Engineer: The target is DNA-binding protein HB1: MAKNRTELVAEVAEKSGKSQATVNAVLDAVFQAFETSVSKGEKITIPGWLAIERTDRAARTGRNPQTGETIQIPAGHGVKLTAGSKLKAAVATKKKATKATSKKKK

The starting binder is an antibody Fv: VH: QITLKESGPTLVKPTQTLTLTCTVSGFSVSDYAVNWIRQPPGKALEWLGVINYLSEQDYNAAFMSRLTITKDNSKNQVVLTMNNMDPVDTATYYCARFGGKSAGGAIAYWGQGTLVTVSS VL: DIQMTQSPSSLSASVGDRVTITCKASQDIRKMLAWYQQKPGKAPKLLIYDASNRATGVPDRFSGSGYGTDFTFTISSLQPEDIATYFCQQNYDDSRTFGQGTKLEIK

Here is the predicted structure of the unmutated complex.
């Protein structure tokens, strides 16, 4: 099941003991900080958890599919999120004990 | 399943320190915050404070000068200490937990409460 | 602190009546209001959260509505076992303020 922002805020509030208003305000501040940093091209890294950064695409040329004429596609930006090691470990498939136990010989 | 139970003295004298223990089961205090709330006889409930999963406290400003909340993760216990008790502090004291997403941040799990009487 | 004002402070009603209790917040708390039932000598029991959602196991006759500052709690058909004091609570900010309560009696 997917968890929406309201549900996440309630869960964080019950762990932290802070009100939902406080949790929501802090979460908004975090997202605003992400927005500001990526707009400036500054990378944010939260070790173990994630990184967020702006990516840059160079200007390039393409073709108009209706006329066949060369068109200019301007330079652009994207945003990249990279999972940290704690998140990768959390979703890693654990080796099943059956392979290890099926090799046992008494 | 989830239970909380308050224990401690039911009678204290003015100026004495009250110590109440909340023993919980069905969840770990290392994972969830626990609140203390009181109710003077015939009056409204008053939120006293909370201790969170990291043992950080937040207190009602009206009580914070004489209130301390601590916990012992290994015993699954939370302890309320309130100094300099006065007869106006006579109340039923509850420990309680938030109900999570199925309760929208409301307090859903309550102990049975313990009446503490403050009199000479 | 956000003040929570309940009305009425007490009321009497007959079995089968529709009962309405109001709660007013001193500032916008969105939908972050809970309603509790408390019987004498017992801990509060959560009935309604987020203004309108029934907690698990709460009968359909209990309902709530509202957003912002004005909230209503309703018992659609009063039953004898509904004799209790009812409280609202805001959980919008850290003060977590309770209303003063409404004592409900049969007769």

Where do they meet?

Analyst: Mainly along target Glu14 to Ala21, where one helix ends, a short loop turns and another helix begins. VH covers Glu14 to Lys18 and reaches Gln20, while VL lies against the loop and the second helix. Numbering is sequential along each chain. Structures and outcomes alike come from a predictive model, with nothing measured in an assay.

Engineer: The first round is VL D93Y + D94N. What happens?

Analyst: Computed binding is about unchanged, so the starting design remains the incumbent. VL position 93 only grazes target Ser19 with either residue. VL Asp94 hydrogen-bonds to that serine's backbone and side chain, whereas Asn94 merely brushes the loop. Those bonds may be dispensable, though the two substitutions could offset each other.

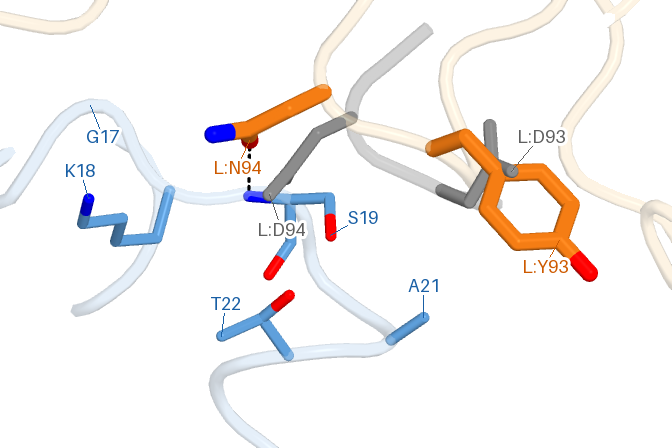
VL D93Y + D94N near target Gly17, Lys18 and Ser19, with old side chains gray, new ones orange and target residues blue. Throughout, dashed lines are the polar contacts of just the one model drawn; the text counts only contacts that most of the models share.

Engineer: What about VH Y32L, in CDR-H1?

Analyst: It comes out ahead and becomes the incumbent. Tyrosine rests against target Glu14, while leucine contacts both Glu14 and Lys15, plausibly fitting the hydrocarbon stems of these charged residues better. Elsewhere, VL Arg96 gains a hydrogen bond to the target's Lys18 backbone, and the VH Gly100 backbone loses its bond to Glu14.

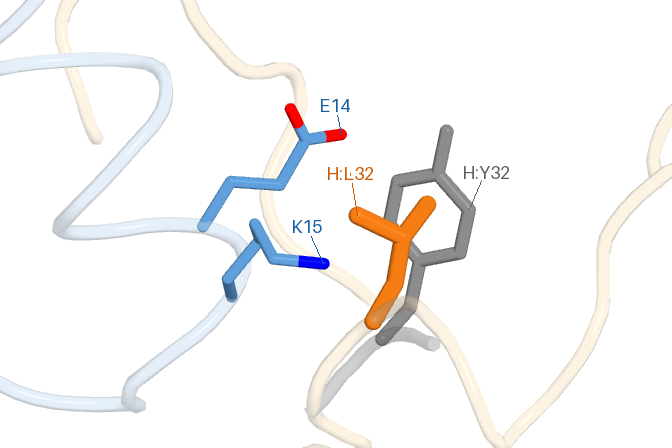
VH Y32L beside target Glu14 and Lys15.

Engineer: And VH R97K, at the base of CDR-H3?

Analyst: The calculation favors it, and it is carried forward. Arginine and lysine both form a salt bridge with target Glu14, so the contacts don't explain the gain. Lysine's smaller charged tip may simply be easier to accommodate.

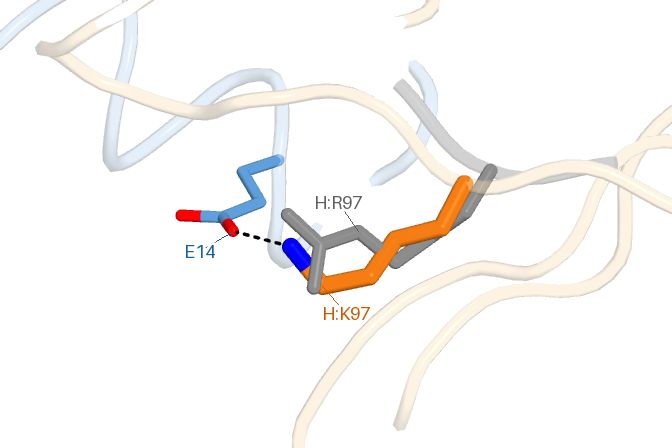
VH R97K beside target Glu14.

Engineer: How does VL N91S fare?

Analyst: It is predicted to be harmless but no help, and the incumbent stays. This CDR-L3 asparagine just skims target Gln20, and serine skims Ser19 and Gln20. Neither small polar side chain seems to contribute much.

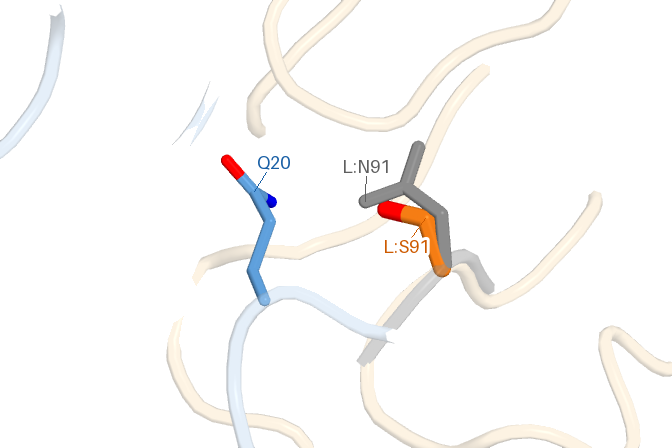
VL N91S near target Gln20.

Engineer: What does VH S55G do in CDR-H2?

Analyst: The prediction comes out level, so this round leaves the incumbent alone. Neither serine nor glycine keeps a consistent contact with the target, which may be why removing the side chain matters so little.

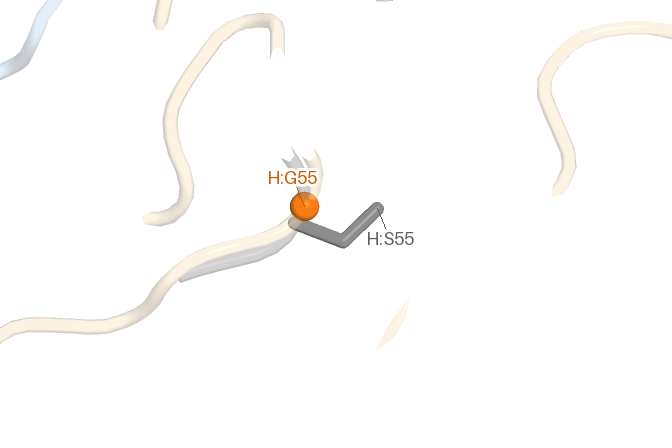
VH S55G, with no target residue close enough to be drawn.

Engineer: And VH N52D + K101R?

Analyst: Computed binding goes down, and the pair is dropped. VH Asn52 hydrogen-bonds to the backbone of target Ser16. Aspartate stays in contact but loses that bond, perhaps because it lacks the amide donor. In CDR-H3, Lys101 lies against target Glu7 and Glu11. Arginine keeps those contacts and adds a salt bridge to Glu7, but also brings its positive charge close to target Lys3. Either substitution could be responsible.

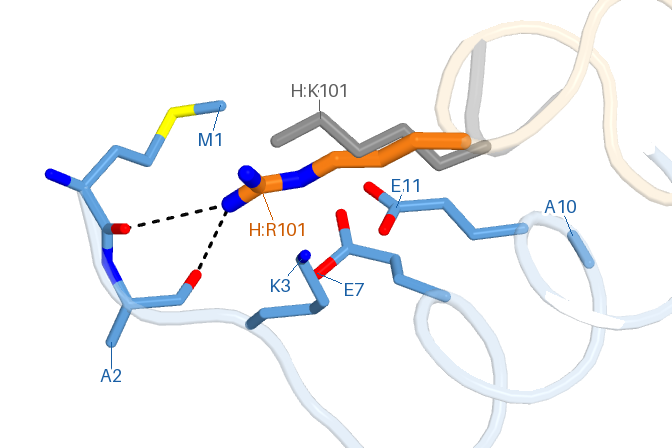
VH K101R with target Lys3, Glu7, Ala10 and Glu11.

Engineer: What comes of VH G100H + VL R96Q?

Analyst: The calculation is indifferent, and neither is kept. Where VH Gly100 only grazes the first helix, histidine settles against target Glu11 and Glu14 and hydrogen-bonds to Glu14. Meanwhile, VL Gln96 gives up arginine's bond to the target's Gly17 backbone and finds no lasting contact. Neighbors shift too: VL Asp94 gains a salt bridge to target Lys18, VH Phe98 moves from Glu14 to Gly17, and VH Val50 and VL Met32 lose their packing. Gains and losses may cancel.

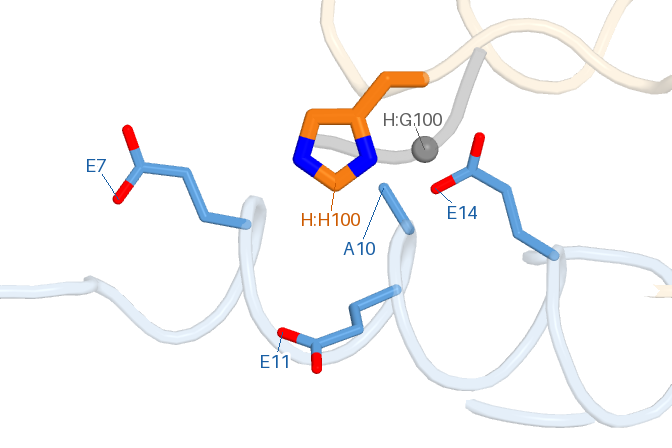
VH G100H with target Glu7, Ala10, Glu11 and Glu14.

Engineer: How about VH F98R, in CDR-H3?

Analyst: It is disfavored by the calculation, so phenylalanine stays. The ring rests on target Glu14. Arginine contacts Ala13 and Glu14 and hydrogen-bonds to the backbones of Ala13 and Lys18. However, VH Val50 loses its contact with target Gly17, and VH Asp58 loses its salt bridge to Lys18. The new bonds apparently don't repay that disruption, or the likely cost of putting a charge in the ring's place.

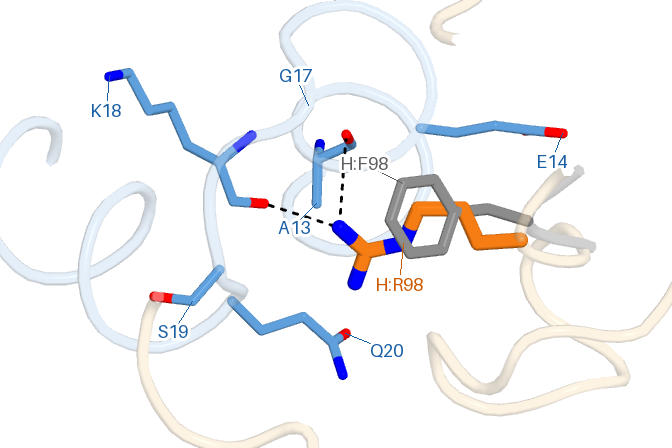
VH F98R with target Ala13, Glu14 and Gly17 through Gln20.

Engineer: And next door, VH G99Y?

Analyst: It comes out far behind and is discarded. Both residues make only glancing contact with target Glu14, so direct contacts explain little. Further away, VH Lys101 leaves target Glu7 and VL Tyr92 loses a backbone hydrogen bond with target Ala21, although VH Phe98, Gly100 and Ser102 gain contacts. One inference is that a bulky ring forces CDR-H3 out of a shape that glycine allows.

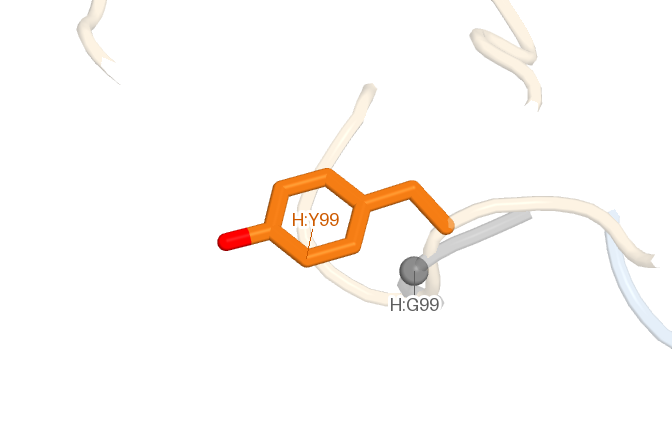
VH G99Y, with no target residue near enough to appear.

Engineer: What about VH G104L + G105Q, further along that loop?

Analyst: Computed binding drops sharply, and both glycines stay. Leucine, like glycine, only brushes target Ala10 and Gln20. Glutamine reaches Ala13, Ser19 and Gln20 and hydrogen-bonds to the Ala13 backbone. Yet VH Lys101 again leaves target Glu7, VL Met32 leaves Gln20, and VL Tyr92 loses its backbone bond with Ala21. The added bulk may unseat neighboring contacts, but neither substitution can be singled out.

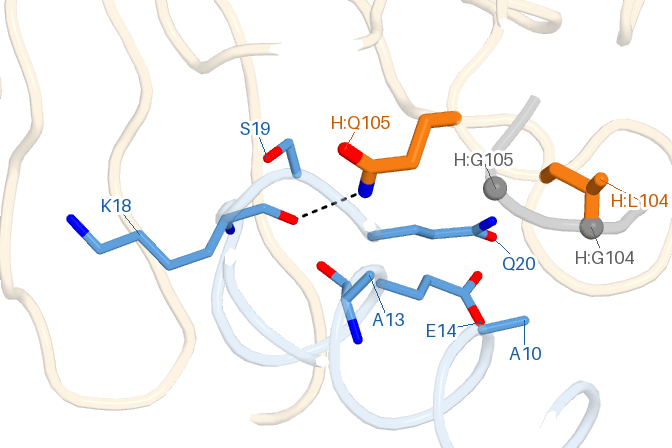
VH G104L + G105Q with target Ala10, Ala13, Ser19 and Gln20.

Engineer: How does VH Y53E do, in CDR-H2?

Analyst: It is predicted to be harmful and is not kept. Tyrosine lies across target Lys15 and Ser16. Glutamate retains the packing and backbone hydrogen bond with Lys15 but loses Ser16, and VH Lys101 slips off target Glu7. An acid beside a lysine sounds attractive, yet no salt bridge appears. The broad ring probably covers this helix end better.

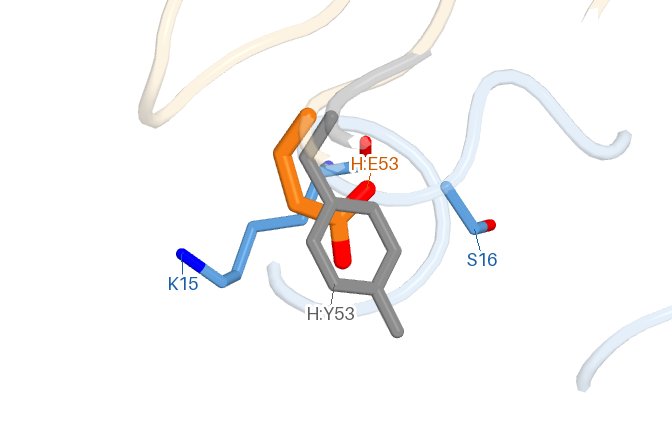
VH Y53E beside target Lys15 and Ser16.

Engineer: And VH K97R + K101R?

Analyst: The pair falls behind in the prediction, so both lysines remain. VH Arg97 keeps the salt bridge to target Glu14 but undoes an earlier gain. VH Arg101 again bridges to target Glu7 while approaching the like charge of Lys3. Both rounds containing K101R are disfavored, but it has a partner each time, so its own effect is uncertain.

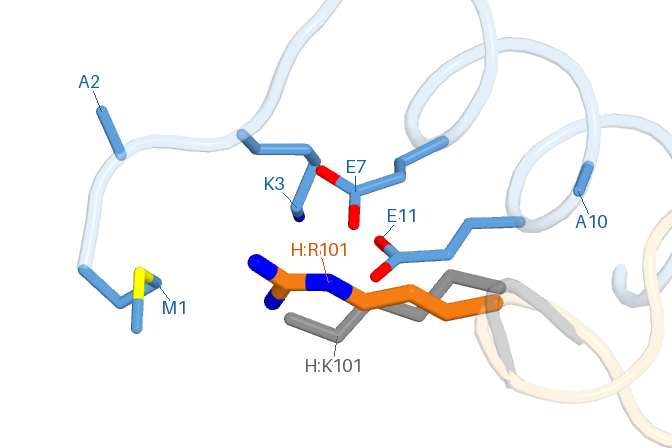
VH K101R among target Lys3, Glu7, Ala10 and Glu11.

Engineer: What happens with VH S55G + VL M32E?

Analyst: Computed binding goes up, and both join the incumbent. VH position 55 still has no stable contact. In CDR-L1, methionine simply rests against target Gln20, whereas glutamate also hydrogen-bonds to it, as VL Asp50 now does. Carboxylates are good acceptors for a glutamine amide. The gain comes despite VL Asp94 losing its bonds to target Ser19 and VL Tyr92 its backbone bond with Ala21. Since S55G alone is neutral on the same background, M32E is the likely source.

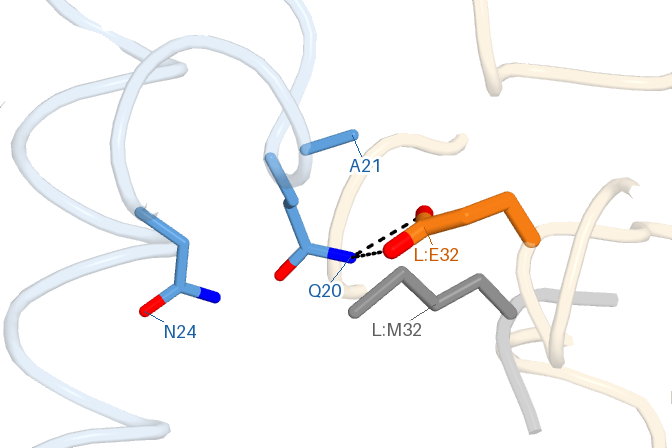
VL M32E with target Gln20, Ala21 and Asn24.

Engineer: What about VH G100A?

Analyst: The calculation disfavors it, so glycine stays. Both residues only skim target Ala10 and Glu14. However, VH Lys101 loses contact with target Glu11 and VL Asp50 loses its bond to Gln20, while VH Phe98 gains contact with Gly17 and the VH Gly104 backbone bonds to Gln20. Even a methyl group seems able to shift this loop. Histidine's earlier tolerance, alongside another substitution, cautions against blaming size alone.

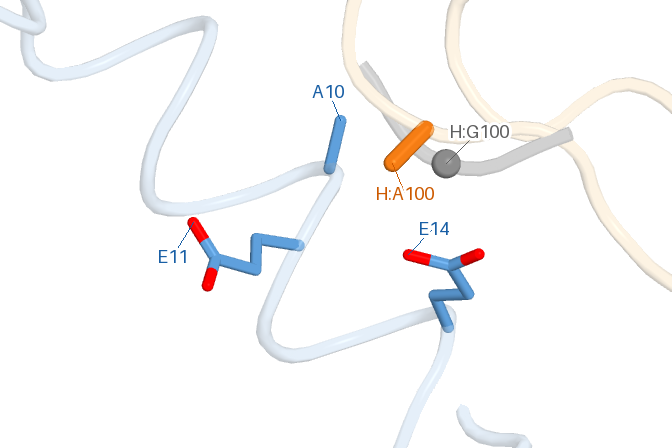
VH G100A near target Ala10, Glu11 and Glu14.

Engineer: And VH L32Y + VL E32M?

Analyst: This double reversion is predicted to be harmful, and the incumbent stands. VH Tyr32 here contacts target Glu14 and Lys15 just as leucine does, so reaching Lys15 cannot fully explain leucine's earlier advantage. VL Met32 stays against target Gln20 without glutamate's hydrogen bond, and the VL Asp50 bond goes too. Bonds from VH Gly104, VL Tyr92 and VL Asp94 return, apparently without compensating. The two substitutions' shares can't be separated.

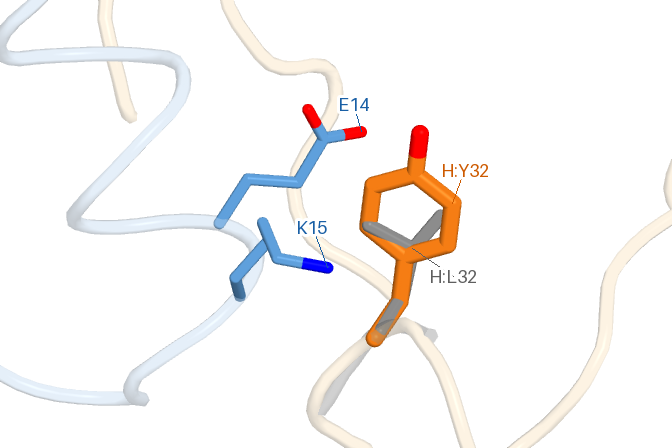
VH L32Y beside target Glu14 and Lys15.

Engineer: Which design is best overall?

Analyst: The one carrying VH Y32L + S55G + R97K and VL M32E. It comes out far ahead of the start in the prediction, with moderate confidence in the modelled interface. Its sequence is: VH: QITLKESGPTLVKPTQTLTLTCTVSGFSVSDLAVNWIRQPPGKALEWLGVINYLGEQDYNAAFMSRLTITKDNSKNQVVLTMNNMDPVDTATYYCAKFGGKSAGGAIAYWGQGTLVTVSS VL: DIQMTQSPSSLSASVGDRVTITCKASQDIRKELAWYQQKPGKAPKLLIYDASNRATGVPDRFSGSGYGTDFTFTISSLQPEDIATYFCQQNYDDSRTFGQGTKLEIK

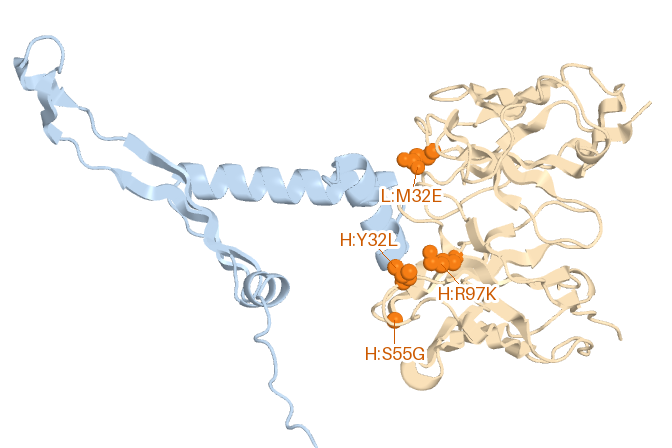
The whole final complex, with the target pale blue, the binder pale orange and side chains that differ from the start as orange spheres.

Engineer: So what does this target want from a binder?

Analyst: The predictions favor surrounding target Glu14 and Lys15 with leucine at VH 32, aromatic rings at VH 53 and 98, and lysine rather than arginine for the salt bridge from VH 97. The backbones of VH Asp31, Ala33 and Tyr53 add hydrogen bonds there. At target Gln20, they favor acidic acceptors, VL Glu32 supported by VL Asp50.

The favored design also keeps VH Asn52 on target Ser16, VH Val50 and VL Arg96 on Gly17, VH Asp58 paired with Lys18, VL Tyr92 on Ser19 and Ala21, and VH Lys101 along Glu7 and Glu11. VH 55 and VL 91, 93 and 94 tolerate the substitutions tried.

The calculations argue against swapping those VH rings for the charged residues tried, against alanine at VH 100 and, less certainly, against VH Asp52 and Arg101. Most strongly, they disfavor bulk at VH Gly99 or at Gly104 and Gly105 together, where new contacts come with losses elsewhere in the interface.